Designing a nanobody against phosphoribosylaminoimidazole carboxylase

The target was a bacterial phosphoribosylaminoimidazole carboxylase.

Target sequence: MSEPGNLFTDLPTSLPEELVDVLAETESIRIERIVSTGQSSPADFWYDQDEHEFVVVLKGEAKLLFDDCEKPIHMKPGDFVNIQAHRKHRVESTSPNEPTVWLAVFYRDS

Starting nanobody sequence: QVQLQESGGGLVQPGGSLRLSCAASGSDLSNSNVGWYRQVPGKERELVATIRGGSPKGFADSARGRFTISRGNAKNTVYLQMNNLKPEDTAVYYCWSFDKGLGLDPTWGQGTQVTVSS

Computed backbone of the complex, before any changes:
């Protein structure tokens, strides 16, 4: 019934901001493809979300910095983290040479 | 054609509060990334807060704990509630949006002045 999707279809090479596509959404879960084309978080800006976020890099690479860690985590294809709600984090860098494709699952506690 | 219009700026004493509004015309913002930026003359714009749909995403360190961002009942409106304002919050505040459905260029409002002084 449903046709399969592909997360690597129609990847942009240069955008002013990250591209976000909502792949599925219910009241408790949101699944997004996020495409970065070299973007990083602005100075002194931190994500601080009400939702938990499971995020995996599928293509490209990135460095993710948590407020409670001294060093960024280098994320390569296949690497994932499960970010608890309100754990502050920022994207330190994403690859300037190719698109970085993230799959993010946002979810809430019961 | 989408246009963004900010309102709610003004003069306020330190410790006071203001609520900024960002209203879209020509489209709603229900599935857009929306942000508030601010700019002090002679400096670059600083991202203050962002929201996607009804879910706040993040805040600048300088705004954390004092500002909240929310979507209004009308799908075309986003608010920035600013509490415990400080003189360093003085700036022109711009609404900004970006979404695949709105084209691949960001949309900016004209800005609204916020001035915090004793």
């Amino acid at each position: 019934m449903s046709e399969p999707g592909n997360l690597f279809t129609d990847l942009p090479t240069s955008l002013p901001e990250e591209l976000v596509d909502v792949l599925a959404e219910t009241e408790s879960i949101r699944i997004e493809r996020i495409v970065s084309t070299g973007q990083s978080s602005p100075a002194d800006f931190w994500y601080d979300q009400d939702e938990h976020e499971f995020v995996v890099v599928l293509k490209g690479e990135a460095k993710l910095l948590f407020d409670d860690c001294e060093k960024p985590i280098h994320m390569k294809p296949g690497d994932f983290v499960n970010i608890q709600a309100h754990r502050k984090h920022r994207v330190e860098s994403t690859s300037p040479n190719e698109p970085t494709v993230w799959l993010a699952v946002f979810y809430r506690d019961s | 054609q989408v246009q963004l219009q900010e309102s709610g700026g003004g003069l306020v004493q330190p410790g006071g509060s203001l609520r900024l509004s960002c209203a879209a015309s020509g489209s709603d913002l229900s599935n857009s990334n929306v942000g508030w930026y601010r700019q002090v003359p002679g400096k670059e714009r600083e991202l203050v807060a962002t929201i996607r749909g009804g879910s706040p995403k993040g805040f600048a360190d300088s705004a954390r704990g004092r500002f909240t961002i929310s979507r209004g009942n009308a799908k075309n409106t986003v608010y920035l509630q600013m509490n415990n304002l400080k003189p360093e919050d003085t700036a022109v505040y711009y609404c900004w949006s970006f979404d695949k459905g709105l084209g691949l260029d960001p949309t900016w409002g004209q800005g609204t002045q916020v001035t915090v002084s004793s």

All structures and binding outcomes described here were computed predictions, not measurements.

The first mutant combined the binder changes T50Y in CDR2 and P106I in CDR3. T50 had grazed target F45, and P106 had rested on target P16. Placed in the starting design, the pair shifted predicted binding very unfavorably. No reliable pose emerged. Tyrosine may have been too bulky beside target F45, but its effect could not be separated from that of the isoleucine.

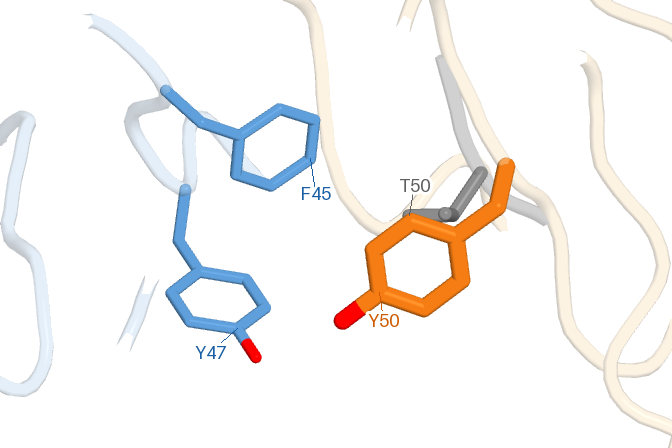
T50Y overlaid on the earlier pose near target F45 and Y47, with the old side chain gray, the new one orange and target residues blue. Here and below, any dashes link polar atoms that lie close in one sampled model; the description keeps to bonds found in a majority of the models.

The next mutant paired R52Y in CDR2 with F98K in CDR3. R52 had touched target V20 and formed a salt bridge with E32, while F98 had lain against target E17 and E18. This variant was dropped, as it was predicted to bind worse. In a shifted pose, Y52 met target V22, E25 and R30, and K98 formed a salt bridge with target D21. These contacts apparently did not repay the loss of the original ones.

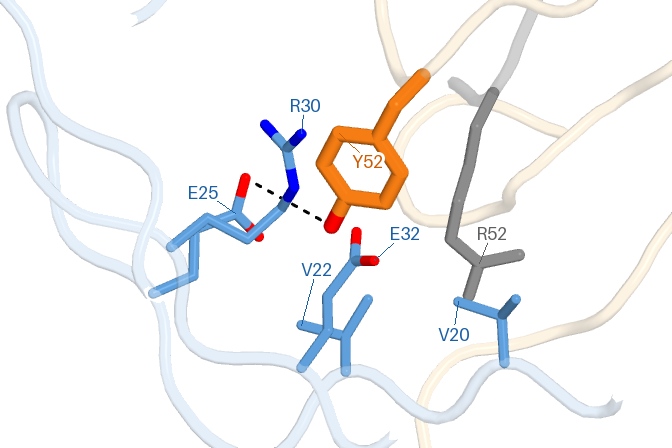
R52Y with target V20, V22, E25, R30 and E32.

P106K alone replaced the CDR3 proline that rested on target P16. This change within the binding region favored binding in the model and gave a new running best. K106 itself found no steady partner. However, binder Y37 gained contact with target E17, and binder R52 left target V20 to lie against R30 and form a salt bridge with E25. The benefit seemed indirect, perhaps arising from a freer backbone.

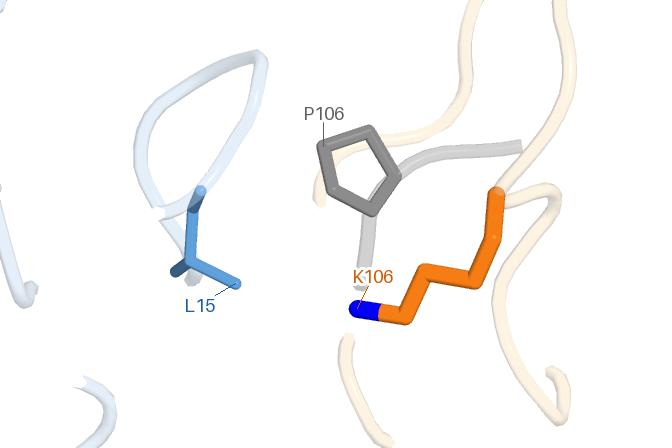
P106K near target L15, with the old binder overlaid on the new pose.

R52F removed the CDR2 arginine, which now paired with target E25 and E32 while lying against the like-charged R30. When placed in the running best, it shifted predicted binding unfavorably. F52 touched target V22, while binder Y37 lost its hold on target E17 and binder W96 left target P16. In this setting, a hydrophobic contact was probably a poor exchange for the salt bridges.

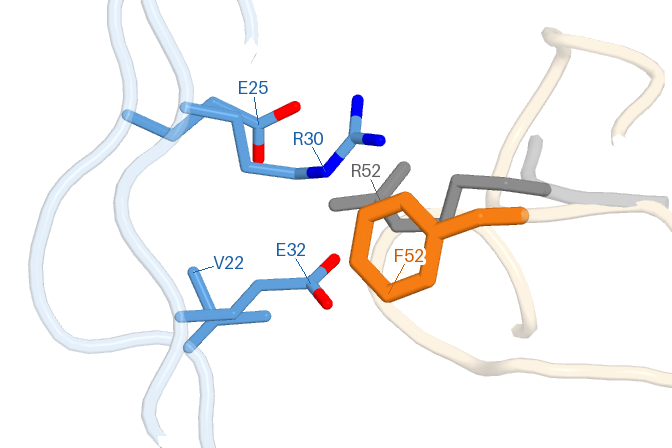
R52F with target V22, E25, R30 and E32.

R52F was then combined with L104P, replacing the same salt-bridging arginine and a CDR3 leucine that had no steady target contact. The variant was a keeper, predicted to bind better, and became the running best. The pose shifted, and F52 covered both V20 and V22 of the target. Binder T50 settled against target F45, while binder N33 and S55 formed hydrogen bonds to the target's E18 backbone and R30, respectively. Since R52F alone had fared worse, L104P made the difference. P104 only brushed target P16, so it probably acted by shaping the loop, as proline's ring restricts the backbone.

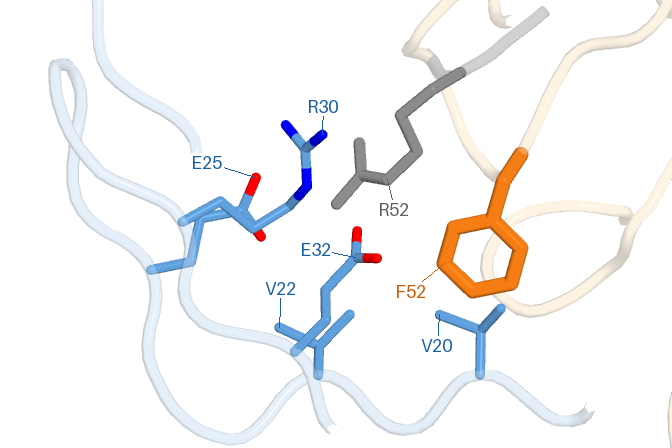
R52F in the double mutant, with target V20, V22, E25, R30 and E32.

F52Y and G58P both altered CDR2. F52 had covered target V20 and V22, and G58 had skimmed the target stretch from F45 to D48. Together these changes strongly disfavored predicted binding, and the model found no dependable pose. The binder residues flanking position 58 made backbone hydrogen bonds to target W46 and D48, a strand-like pairing that proline could have distorted. A cost from the tyrosine hydroxyl could not be excluded.

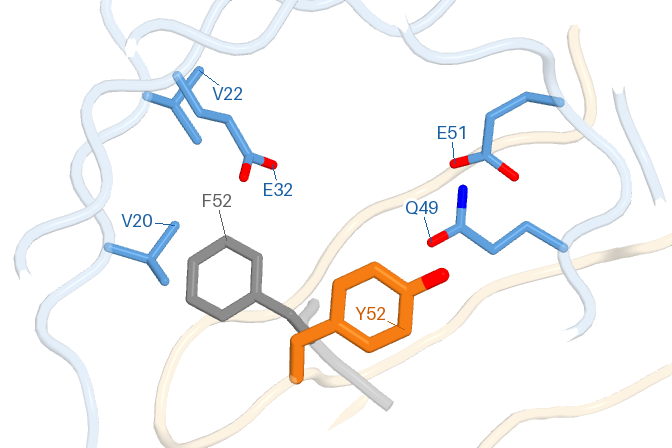
F52Y with target V20, V22, E32, Q49 and E51.

T50V swapped a hydroxyl for a methyl group on the CDR2 residue lying against target F45. In the running best, it shifted computed binding sharply for the worse. V50 still touched F45, but despite some new contacts elsewhere, the hydrogen bonds from binder N33 and S55 disappeared and binder F98 left target L15. Because valine and threonine are nearly the same shape, the hydroxyl probably mattered, although the target contacts did not show how.

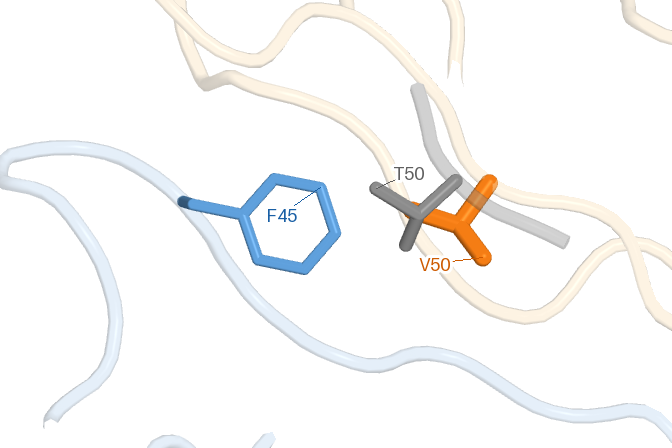
T50V with target F45.

T50N and S55V changed the CDR2 threonine on target F45 and the serine that hydrogen-bonded to target R30. This variant was discarded, with far worse binding predicted. It could not be placed on the target with confidence. Valine could not keep the serine's side-chain hydrogen bond, and asparagine, though polar, lacked threonine's compact branched shape. Either might have been responsible.

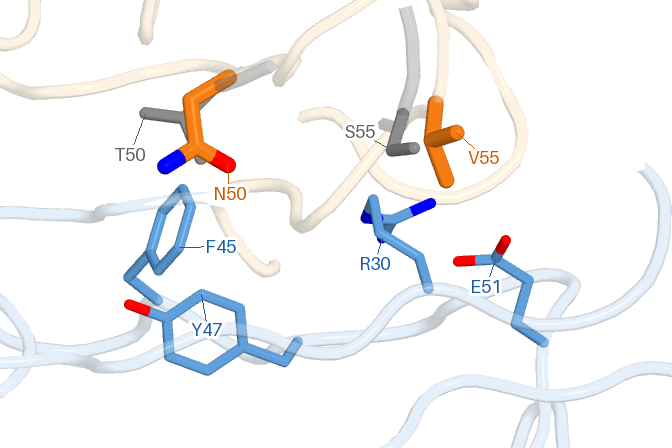
S55V and T50N with target R30, F45, Y47 and E51.

F59E in CDR2 came with P104S in CDR3. F59 had shared a backbone hydrogen bond with target W46, and P104 had lightly touched target P16. Within the binding region, the pair heavily disfavored modelled binding, leaving no trustworthy pose. Glutamate may have been unwelcome near the acidic target D48, and serine may have loosened a loop that proline had held in shape.

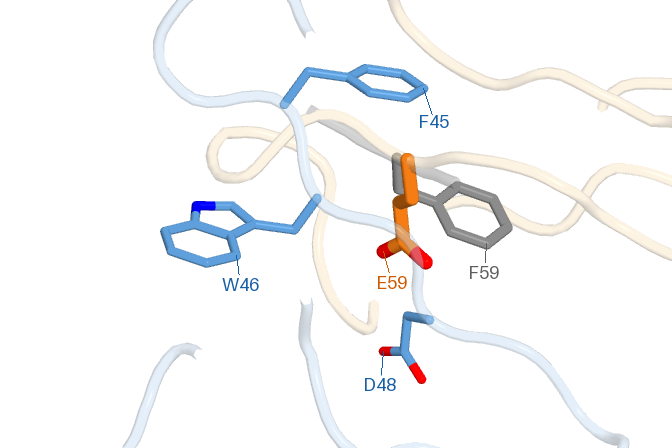
F59E overlaid on the earlier pose, with target F45, W46 and D48.

F52R and F98Y restored the original CDR2 arginine and added a hydroxyl in CDR3. F52 had lain on target V20 and V22, and F98 on target L15, P16 and E17. Introduced into the running best, they moved predicted binding far in the unfavorable direction. R52 regained its salt bridge with target E32 but lacked contact with V22, and Y98 no longer reached target L15. The loss of hydrophobic contact at both sites was a plausible cause.

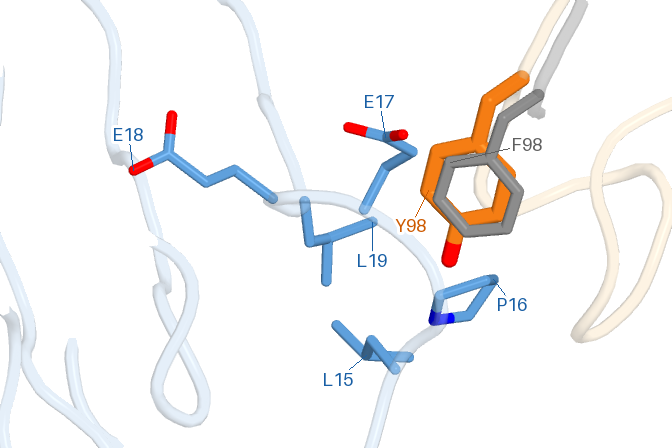
F98Y with target L15, P16, E17, E18 and L19.

P56N in CDR2 was joined by K106N in CDR3. P56 had only skirted target Q49 and D50, whereas K106 by now lay against target P16 and E17 and formed a salt bridge with the latter. The variant was dropped, its predicted binding much worse. N56 reached target F106, but N106 merely grazed target P16. Binder F52 and K57 also lost contact with target V22 and Y47, respectively. Both the missing charge pair and a less constrained CDR2 may have contributed.

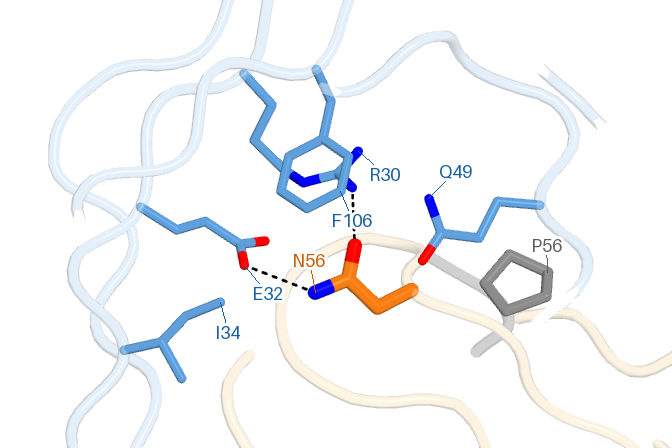
P56N with target R30, E32, I34, Q49 and F106, the old binder overlaid on the new pose.

T50A trimmed the CDR2 side chain on target F45 to a methyl group. This single change in the binding region greatly disfavored predicted binding, and no credible pose was found. Taken with the tyrosine, valine and asparagine mutants, it suggested that the position needed both threonine's shape and its hydroxyl.

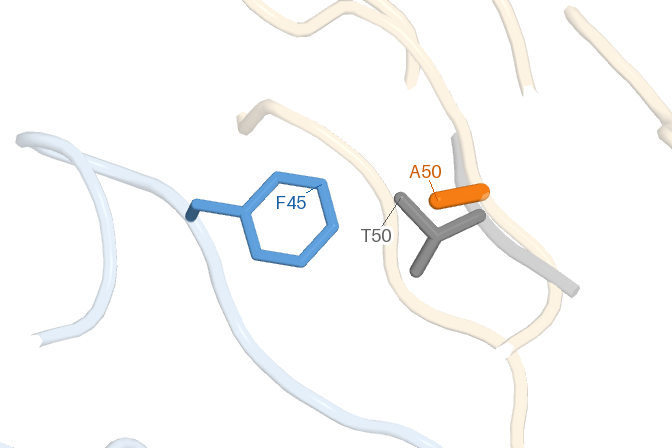
T50A with target F45.

G58L and P104L put leucines where the CDR2 glycine had skimmed target F45 to D48 and the CDR3 proline had brushed target P16. When placed in the running best, they shifted expected binding steeply downward. No pose was certain enough to interpret. A side chain at position 58 may have crowded the paired backbones, but the mutant also undid the earlier helpful L104P.

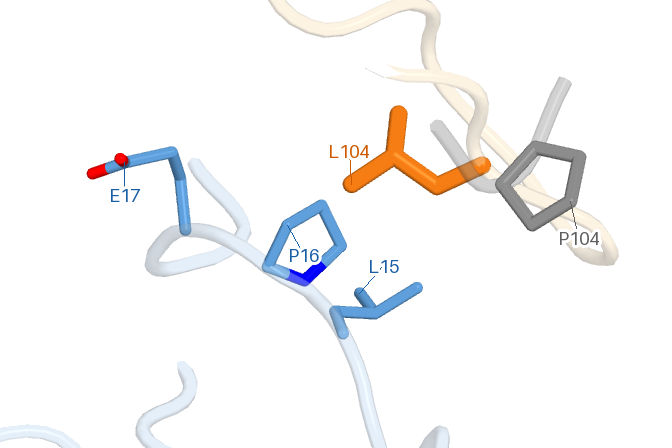
P104L overlaid on the earlier pose, with target L15, P16 and E17.

P56L and G58F enlarged two CDR2 residues that had made only glancing contacts, P56 with target Q49 and D50, and G58 with target F45 to D48. The variant was rejected, being predicted to bind far worse, and it had no reliable pose. Every replacement of G58 had now ended this way. That pointed to a lack of room beside the target strand, although each had come with a second change.

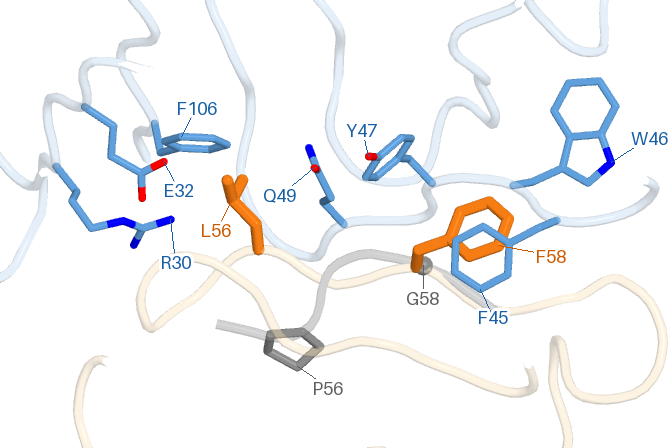
P56L and G58F overlaid on the earlier pose, with target R30, E32, F45, W46, Y47, Q49 and F106.

S55Y and K100Y introduced tyrosines into CDR2 and CDR3. S55 had hydrogen-bonded to target R30, and K100 had leaned on target L19. These changes within the binding region favored predicted binding, and both entered the running best. Y55 lay against target R30 and E51 and hydrogen-bonded to E25, while Y100 covered target L15 as well as L19. Binder K57 also gained a hydrogen bond to target Q49. The broad rings probably buried more surface, though neither could be credited alone.

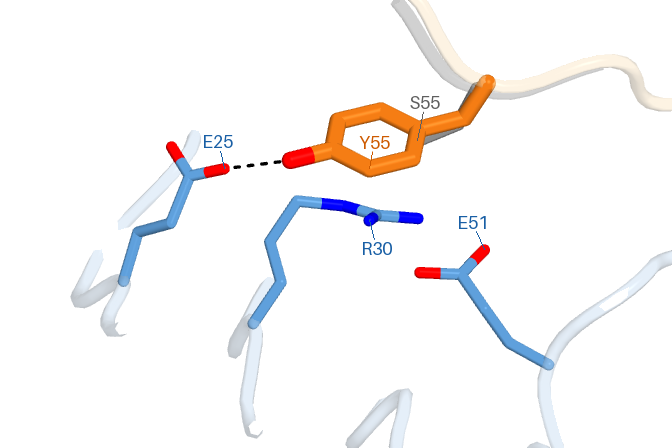
S55Y with target E25, R30 and E51.

Y100H and P104G both altered CDR3, where Y100 had covered target L15 and L19 and P104 had sat at the edge of target L15 and P16. Placed in the running best, the pair shifted computed binding unfavorably. The new residues kept the same partners, so the contacts did not explain the result. A smaller, more polar ring may have suited the leucines less well, or glycine may have made the loop too flexible.

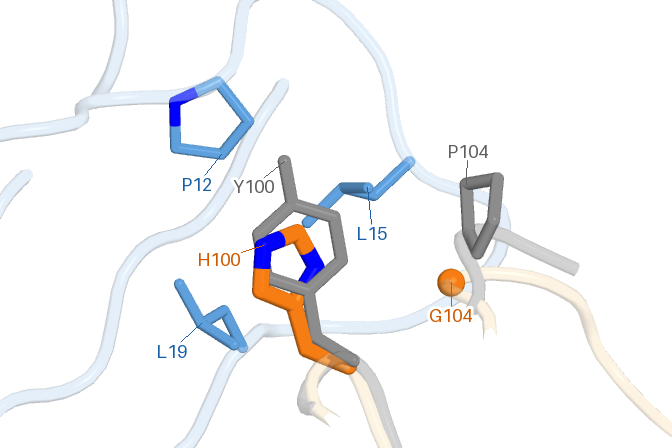
Y100H and P104G with target P12, L15 and L19.

F52L replaced the CDR2 ring on target V20 and V22 with a smaller aliphatic side chain. This variant was set aside, with weaker binding predicted. L52 kept only target V20. Binder N33 and K57 lost their hydrogen bonds to target E18 and Q49, and binder Y55 slipped off target E51. Hydrophobicity alone seemed insufficient, and the ring's reach across both valines probably steadied the wider interface.

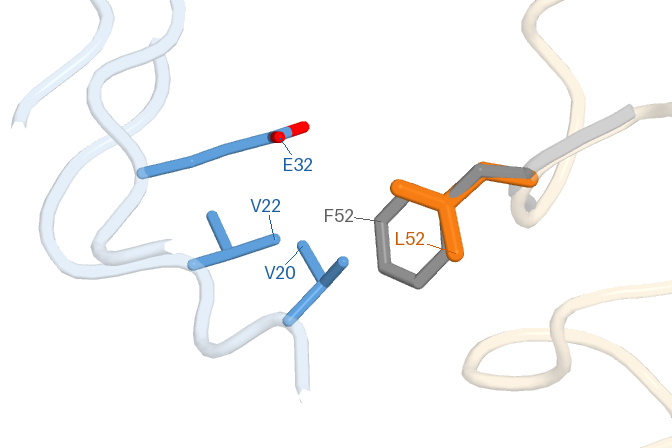
F52L with target V20, V22 and E32.

F59L in CDR2 was paired with D105E in CDR3. F59 had bonded through its backbone to target W46, and D105 had made only faint contact with target P16. Within the binding region, these changes disfavored modelled binding. Both contacts survived, but binder Y55 left target E51 and binder K57 lost its hydrogen bond to target Q49. The effect appeared indirect, perhaps because the phenylalanine had helped support CDR2, though D105E could also have played a part.

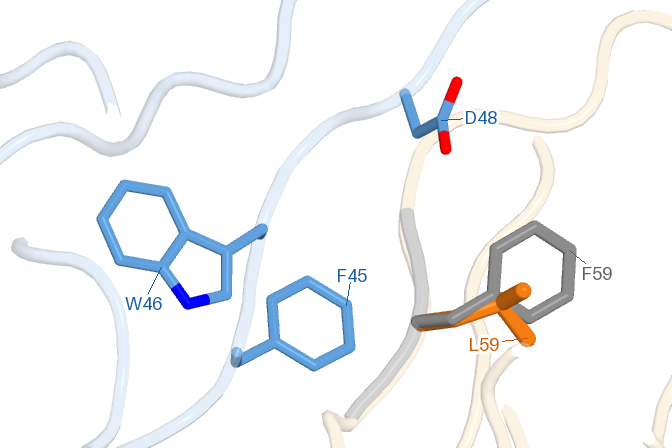
F59L with target F45, W46 and D48.

The best design overall carried R52F, S55Y, K100Y, L104P and P106K. It was predicted to bind far better than the starting nanobody, and its interface was modelled with confidence.

Final nanobody sequence: QVQLQESGGGLVQPGGSLRLSCAASGSDLSNSNVGWYRQVPGKERELVATIFGGYPKGFADSARGRFTISRGNAKNTVYLQMNNLKPEDTAVYYCWSFDYGLGPDKTWGQGTQVTVSS

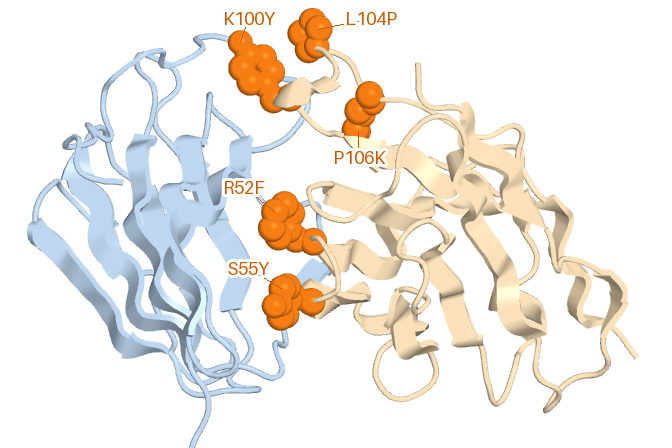
The whole final complex, with the target pale blue, the binder pale orange and the side chains that differ from the start as orange spheres.

The predictions favored a binder whose CDR2 ran alongside target D44 to D48, with binder K57, F59 and framework D61 bonding backbone to backbone with target D48, W46 and D44. Beside this pairing, binder L47 and T50 rested on target F45, and threonine was preferred to every alternative tried at position 50. With proline at binder position 104, the model favored phenylalanine at 52 to span target V20 and V22. Tyrosine at 55 supplied a ring against target R30 and E51 and a hydrogen bond to E25.

Along target L15 to L19, the predictions favored an aromatic CDR3 face made of W96, F98 and Y100, supported by a salt bridge from binder K106 to target E17 and a hydrogen bond from binder N33 to the target E18 backbone. Single changes argued most clearly against replacing binder T50 or shrinking F52. Paired changes argued, less conclusively, against substituting binder G58 or F59, removing the prolines at 56 and 104, making position 98 more polar, or giving up the positive charge at 106.